How does a small protein grip a surface where acidic and basic side chains lie among aromatic rings and exposed backbone? Burying a polar group costs it its water, so it needs a partner in return. The surface here belongs to the divalent-cation tolerance protein CutA from Kordiimonadales, and the binder is a nanobody. All structures and outcomes below come from computational prediction, not measurement.

Target sequence: MQDEDIVQIYMTTDSEDVAIHIATTLVNERLIACANLTSGTRSIYRWDGAIRLDREITIIMKTVKSSAEAAVARANELHTYEVPCIVTLDVTGGHAEYLKWVREQTVPVAVGS

Starting nanobody: QVQLVESGGGLVQAGGSLRLSCAASGSTDSIRVMGWYRQAPGKQRELVAVINRYGDTLYADSVEGRSTISSDNAKNTVYLQLSSLKPEDTAVYYCNAGGRPYSRGEDGRPYWGQGTQVTVSS

In silico complex, binder last:
Amino acid sequence: MQDEDIVQIYMTTDSEDVAIHIATTLVNERLIACANLTSGTRSIYRWDGAIRLDREITIIMKTVKSSAEAAVARANELHTYEVPCIVTLDVTGGHAEYLKWVREQTVPVAVGS
Amino acid sequence: QVQLVESGGGLVQAGGSLRLSCAASGSTDSIRVMGWYRQAPGKQRELVAVINRYGDTLYADSVEGRSTISSDNAKNTVYLQLSSLKPEDTAVYYCNAGGRPYSRGEDGRPYWGQGTQVTVSS
């Protein structure tokens, strides 16, 4: 996978304010091109012999492969979970002009600022 | 720390009903989910029902249609109404409460009650 290839970052939080803060920060830092936030995610999992049932916000972010590790690290720094769900998925194709736009939004600001 | 106290168990005839209660006390602000589990002699503990702070519920297949879980958040108490009871429902019923594990600044630790016996006779 080449550095300019696109990846999707899937993340969940239990607070819309946290989700918006993370998304806005990463967009402003040009670590991601955009984020889609979806409320109403129901989370079901087992912890220490018990079933947990909770509600979360799902955040889907787009960036380039070369920025993905930094974006994940930054999201983790801002997250309220100690072990958050933050995973990357390869984007194998899509609308060419959209993918070009993602690359343009994740180019670092020129040195010397 | 959280303490859980179950009540409402007892002996009942098949076809009857019981209402179990679980009151939580102590540091209850971090509780996100409460629920009921049961364990019959010689069997593993199994889920009966859970309810979260939003009112979402989930029931085991074996009790669906015959049970209702509800909560009184002002009293930090959950209730399990069991109806159409069968001898197979005989078990010790345990309350469980917990928060989100691995969440900064929150107690995600699960807590268990001592259990209350339900015995269904034929």

Numbering runs sequentially along each chain, not by an antibody scheme. Mutations are always in the binder, and each variant is compared with the parent sequence, the best design up to that point.

Problem. Binder L58 in CDR2 rests against target I44, and P101 in CDR3 against target Y45 and W47. Would L58E with P101R leave predicted binding unaffected?

Solution. No, predicted binding drops sharply, and the parent sequence stays. The model cannot place this variant reliably. Both mutations put charge into nonpolar contacts, a plausible cost, but their effects cannot be separated.

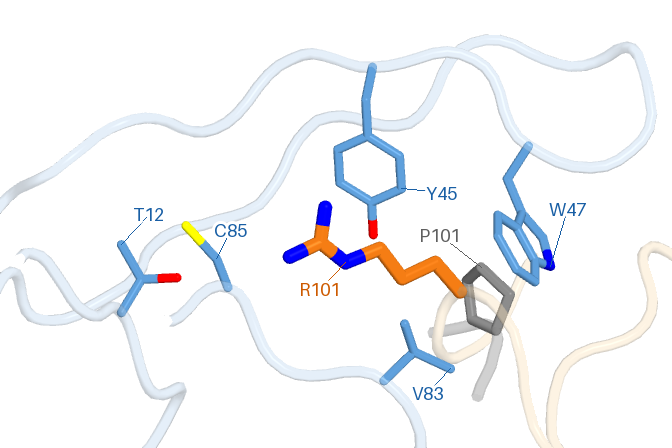
P101R with target Y45, W47 and V83; in close-ups the old side chain is gray, the new one orange and the target blue. Only one of the repeated predictions is pictured each time, with dashes for its possible hydrogen bonds; some don't hold up in repeat predictions, and the text doesn't count them.

Problem. Starting again from P101 against the rings of target Y45 and W47, can one order P101L without expecting to lose binding?

Solution. Yes, predicted binding improves greatly, and this becomes the parent sequence. L101 reaches target D14, Y45, D54, E56 and Y81, while binder Y102 gains contact with target Y45 and Y81. Freed from proline's ring, the loop probably settles better, outweighing the lost salt bridge from binder R100 to target E56.

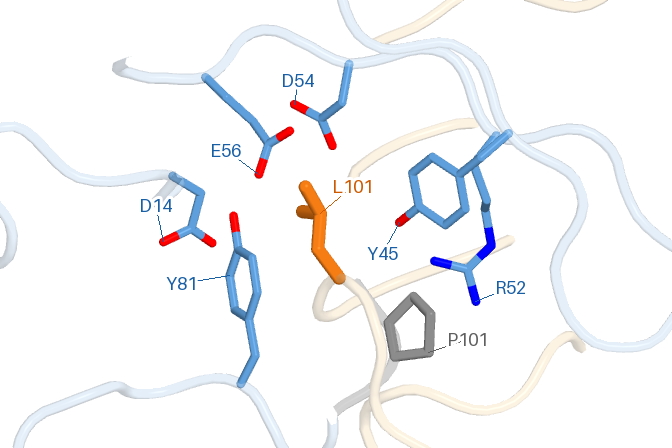
P101L with target D14, Y45, D54, E56 and Y81, the old binder overlaid on the new pose.

Problem. Binder L58 now only grazes target I44 and L53. Y102 in CDR3 lies against target Y45, W47, Y81 and V83, with backbone hydrogen bonds to E82 and V83. Is L58I with Y102R expected to keep, gain or lose binding?

Solution. It is likely to lose binding and is set aside. I58 sits closer to its neighbors and R102 retains the tyrosine's partners, but binder R32 loses its salt bridge to target D54. Arginine may suit the aromatic surroundings less well, though neither mutation is isolated here.

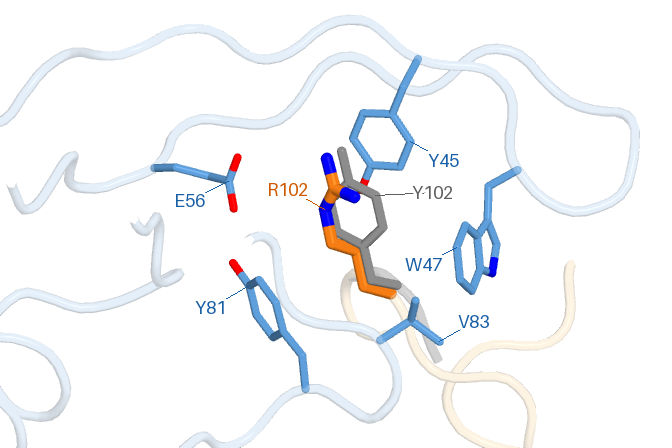
Y102R with target Y45, W47, Y81 and V83.

Problem. Binder R32 in CDR1 forms salt bridges with target D14 and D54, and R104 in CDR3 forms one with target E82. After R32K and R104H, is the binder predicted to attach better?

Solution. No, far less well, and the parent sequence stands. No dependable complex emerges. Lysine offers fewer hydrogen bonds than arginine, and histidine is shorter and mostly neutral, so either could weaken the pairing with target acids.

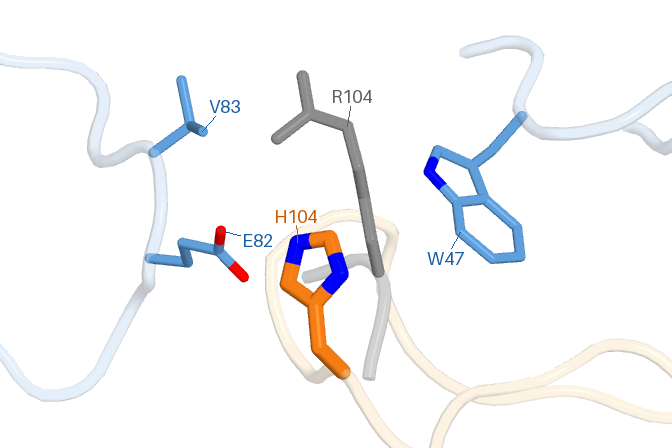
R104H with target W47, E82 and V83.

Problem. Binder Y54 in CDR2 leans on target R55, and L101 spans target D14, Y45, D54, E56 and Y81. In the model, does Y54F with L101P undermine what the parent sequence does well?

Solution. Yes, severely, so neither is kept. F54 still meets target R55, but P101 retreats to target Y45 and W47, and binder Y102 loses target Y45 and Y81. This reverses the P101L gain, making proline the likelier cause.

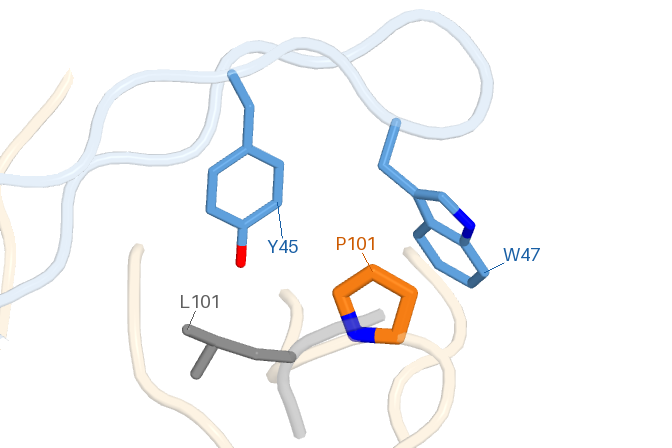
L101P with target Y45 and W47, the old binder overlaid on the new pose.

Problem. Binder R104 holds target E82 by charge and through its backbone, while the backbone of G108, also in CDR3, bonds to target R52. Do R104L and G108W leave predicted binding intact?

Solution. No, they impair it and are dropped. L104 keeps the backbone bond and touches target V83 but cannot form a salt bridge. W108 meets target D48 and gives up R52. The added bulk apparently fails to repay the lost polar contacts.

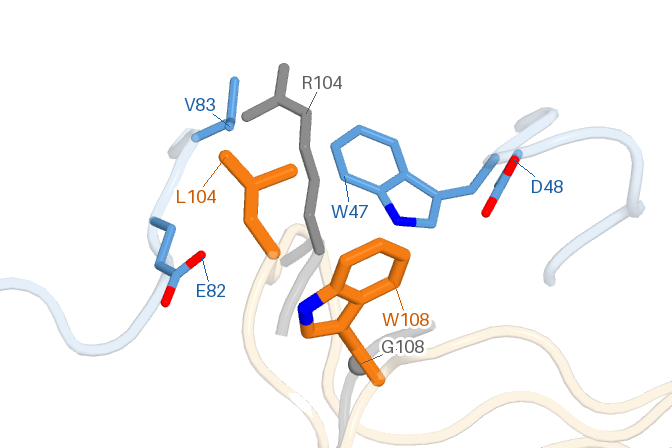
R104L and G108W with target W47, D48, E82 and V83.

Problem. In CDR3, binder S103 hydrogen-bonds to target W47 and the backbone of E82, and P110 rests on target D48. Would S103M with P110S leave predicted binding unaffected?

Solution. No, predicted binding rises, and both enter the parent sequence. M103 keeps the backbone bond to target W47 and lies along Y81 and E82. S110 hydrogen-bonds to target D48 and R52, using donor groups that proline lacks. Either the added packing or the new bonds could account for the gain.

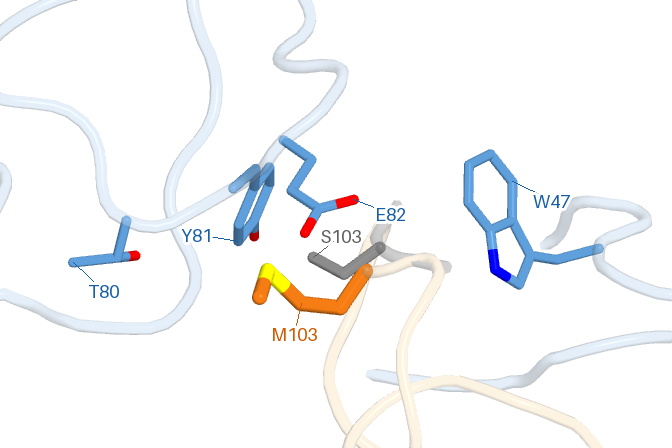
S103M with target W47, T80, Y81 and E82.

Problem. Binder L101 lies among target D14, D54 and E56 and the rings of Y45 and Y81. Can one order L101R without expecting to lose binding?

Solution. No, binding likely drops, so leucine stays. R101 forms no salt bridge with the nearby acids and instead lies against target W47 and Y81, while binder Y102 loses its backbone bond to target V83. Arginine is probably too long for the space leucine occupies.

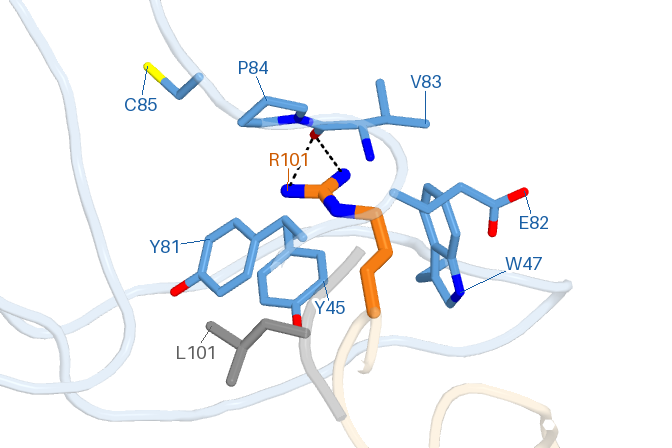
L101R with target Y45, W47, Y81 and V83.

Problem. Binder Y102 nestles against target Y45, W47 and Y81 and bonds through its backbone to E82 and V83. Is Y102R alone expected to keep, gain or lose binding?

Solution. It is likely to lose binding and is not kept. R102 holds target W47 and E82 but releases Y45, Y81 and V83. As arginine also accompanies a loss when paired with L58I, this aromatic patch seems to prefer a ring to a flexible cation.

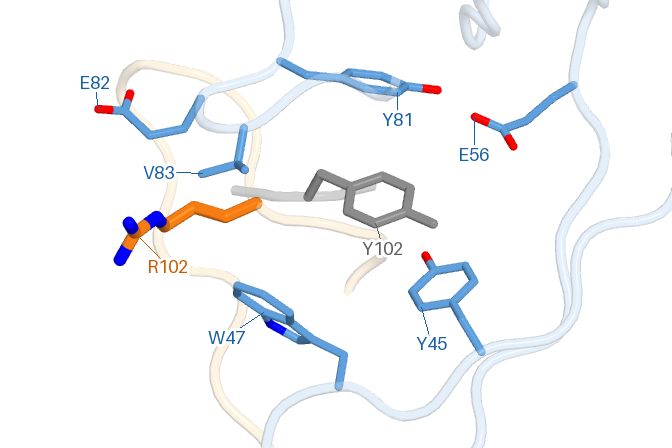
Y102R with target Y45, W47, Y81, E82 and V83.

Problem. Binder L101 still touches target D14, Y45, D54, E56 and Y81, and R104 lies against target E82. After L101P and R104L, is the binder predicted to attach better?

Solution. No, less well, and the parent sequence is unchanged. P101 keeps only target Y81, while L104 retains the backbone bond to target E82 and meets W47 and V83. Proline's shorter reach fits the earlier results, although R104L may share the cost.

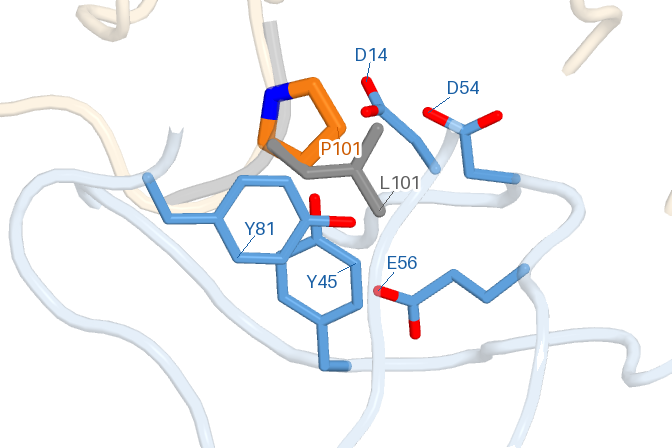
L101P with target D14, Y45, D54, E56 and Y81.

Problem. Binder L58 just brushes target I51 and L53. In the model, does L58I alone undermine the parent sequence?

Solution. No, it keeps pace, but is not carried forward. I58 contacts target I44 and L53 to no clear benefit, suggesting that either aliphatic side chain serves. This also points to Y102R as the costly half of their earlier pairing.

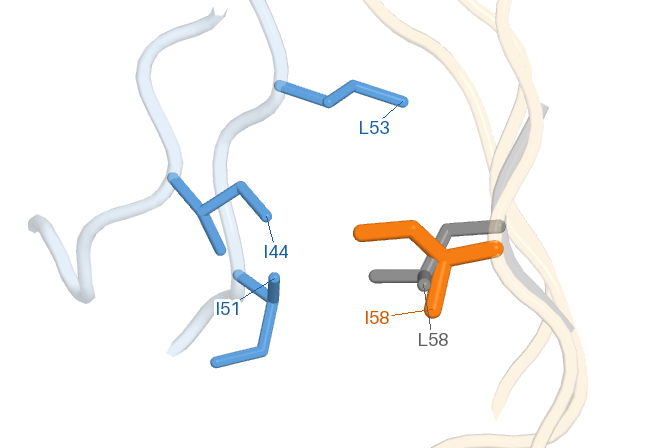
L58I with target I44, I51 and L53.

Problem. Binder S30 in CDR1 has no lasting target contact, and L101 sets a nonpolar side chain against target D14, Y45, D54, E56 and Y81. Do S30R and L101N leave predicted binding intact?

Solution. Yes, and they improve it, so both join the parent sequence. N101 hydrogen-bonds to target D14, Y45 and D54 and still touches Y81, and binder R32 regains a salt bridge to target D14. Asparagine is near leucine's size but can satisfy polar neighbors, which probably helps. R30 finds no steady partner, though its contribution cannot be excluded.

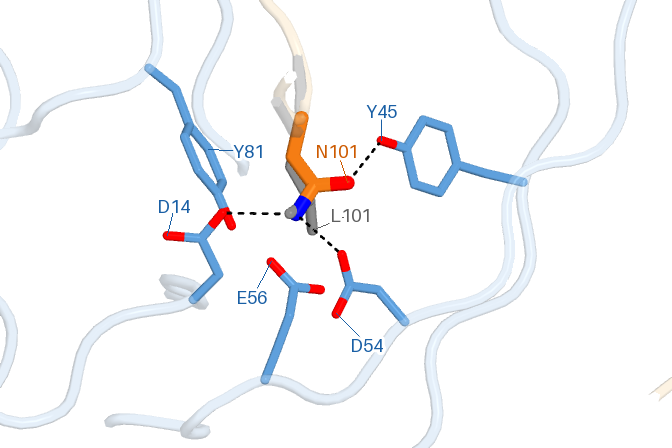
L101N with target D14, Y45, D54, E56 and Y81.

Problem. Binder Y54 contacts target R55, and Y102 sits among target Y45, W47 and Y81. Would Y54W with Y102I leave predicted binding unaffected?

Solution. No, predicted binding falls steeply, and both are discarded. W54 adds contact with target D54, but I102 loses the aromatic partners, and binder N101 loses its bonds to target D14 and D54. The ring at 102 may brace the loop, although W54 could also disturb it.

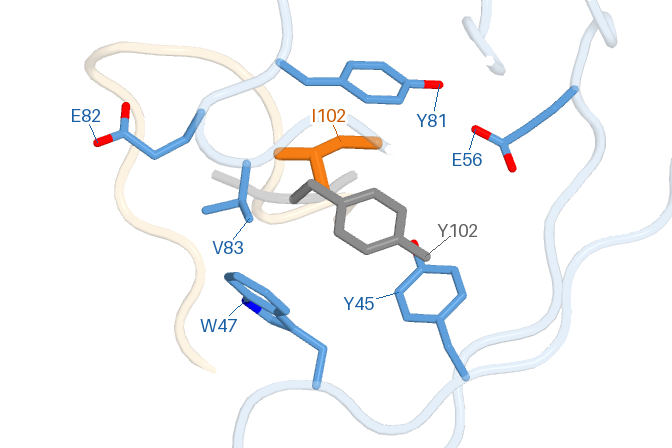
Y102I with target Y45, W47, Y81, E82 and V83.

Problem. Binder N101 bonds to target D14, Y45 and D54, and M103 covers target Y81 and E82. Can one order N101R with M103S without expecting to lose binding?

Solution. No, binding likely drops a long way, and the parent sequence stays. R101 shifts to target Y45 and W47, again missing the acids, and S103 hardly reaches target E82. Binder Y102 also loses its backbone bond to target E82, so the loop appears to be unseated.

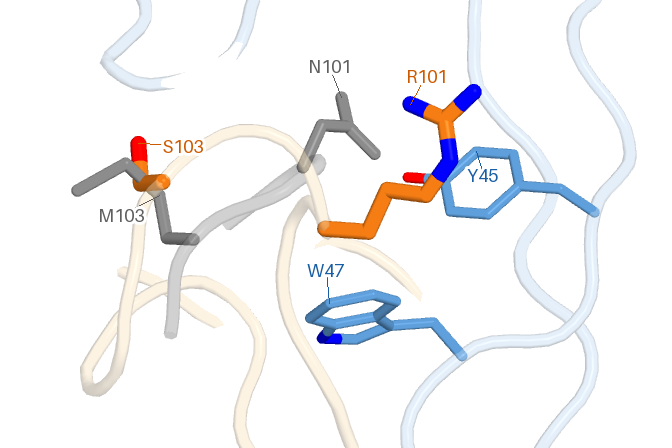
N101R and M103S with target Y45 and W47, the old binder overlaid on the new pose.

Problem. Binder N52 in CDR2 hydrogen-bonds to the backbone of target L53, and Y102 lies against target Y45, W47 and Y81. Is N52T with Y102F expected to keep, gain or lose binding?

Solution. It is likely to lose a great deal and is set aside. T52 touches target L53 without the hydrogen bond, F102 only skims target W47 and E82, and binder R32 loses its salt bridges. The missing amide or the missing hydroxyl could be responsible.

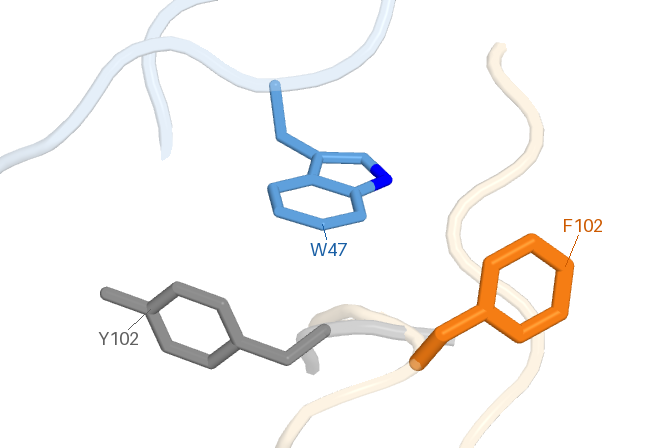
Y102F with target W47, the old binder overlaid on the new pose.

Problem. Binder R109 in CDR3 makes only glancing contact with target D48 and R52. After R109Y, is the binder predicted to attach better?

Solution. No, much less well, so arginine stays. Y109 is just as marginal, and the contacts do not explain the loss. An effect on loop shape or on attraction to this acid-rich site is possible.

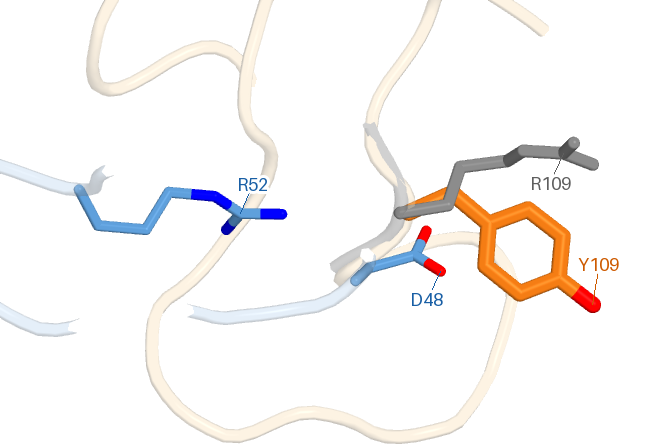
R109Y with target D48 and R52.

Problem. Binder V33 in CDR1 touches target R52, and D56 in CDR2 forms salt bridges with target R42 and R55. In the model, does V33T with D56S undermine the parent sequence?

Solution. Yes, badly, and neither is kept. T33 adds a hydrogen bond to the backbone of target L53, but S56 forms no salt bridges, and binder N101 slips from target D14 and D54. Removing an acid from between arginines is the likelier cost, though it is not tested alone.

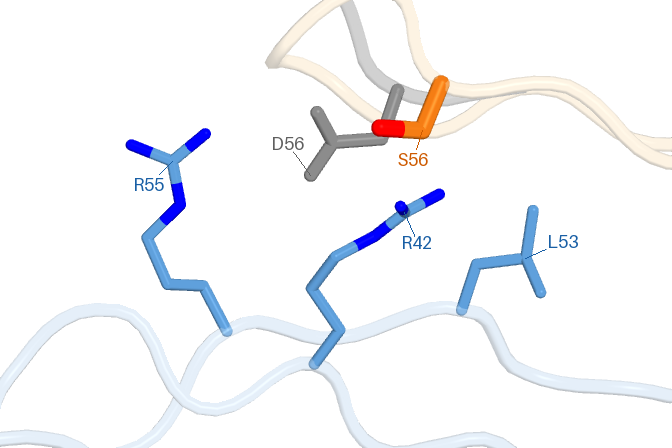
D56S with target R42, L53 and R55.

Problem. Binder N101 hydrogen-bonds to target D14, Y45 and D54, and the backbone of R104 bonds to target E82. Do N101P and R104P leave predicted binding intact?

Solution. No, they impair it greatly and are dropped. P101 rests on target Y45 and W47, and P104 on target Y81 and E82, without those hydrogen bonds. Proline cannot donate any and restricts the backbone, which probably explains the loss.

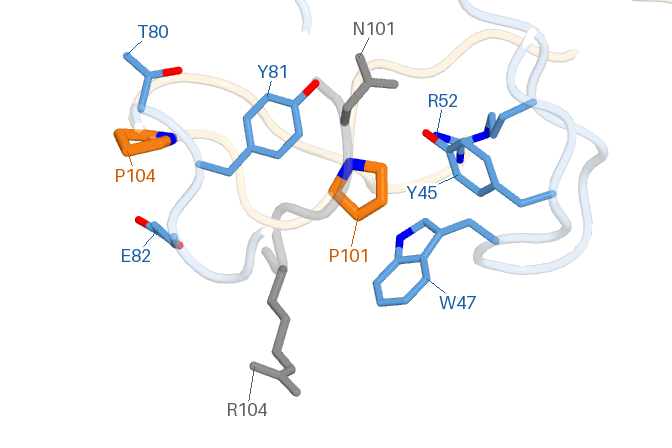
N101P and R104P with target Y45, W47, Y81 and E82, the old binder overlaid on the new pose.

The best design overall carries S30R, P101N, S103M and P110S. It is predicted to bind far better than the starting nanobody, with a confidently modelled interface.

Final sequence: QVQLVESGGGLVQAGGSLRLSCAASGSTDRIRVMGWYRQAPGKQRELVAVINRYGDTLYADSVEGRSTISSDNAKNTVYLQLSSLKPEDTAVYYCNAGGRNYMRGEDGRSYWGQGTQVTVSS

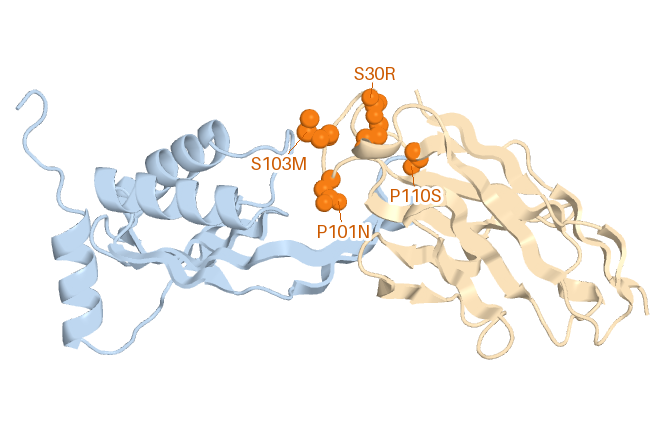
The final complex, with the target pale blue, the binder pale orange and side chains that differ from the start as orange spheres.

For this target, the predictions favor an interface carried largely by CDR3. Binder position 101 does best in a design with a compact hydrogen-bonding side chain facing target D14, Y45 and D54, with leucine the next choice. Position 102 favors tyrosine against target Y45, W47 and Y81, its backbone paired with E82 and V83. Methionine at 103, over target Y81 and E82, and serine at 110, beside target D48 and R52, are favored as a pair.

Around that loop, the predictions support keeping binder R32 against target D14 and D54, D56 against target R42 and R55, N52 on the backbone of target L53, and R104 beside target E82, although these are changed only alongside other mutations. Binder position 58 accepts leucine or isoleucine. The changes to avoid are proline or arginine at 101, arginine at 102, and tyrosine in place of R109, whose predicted importance exceeds its visible contacts.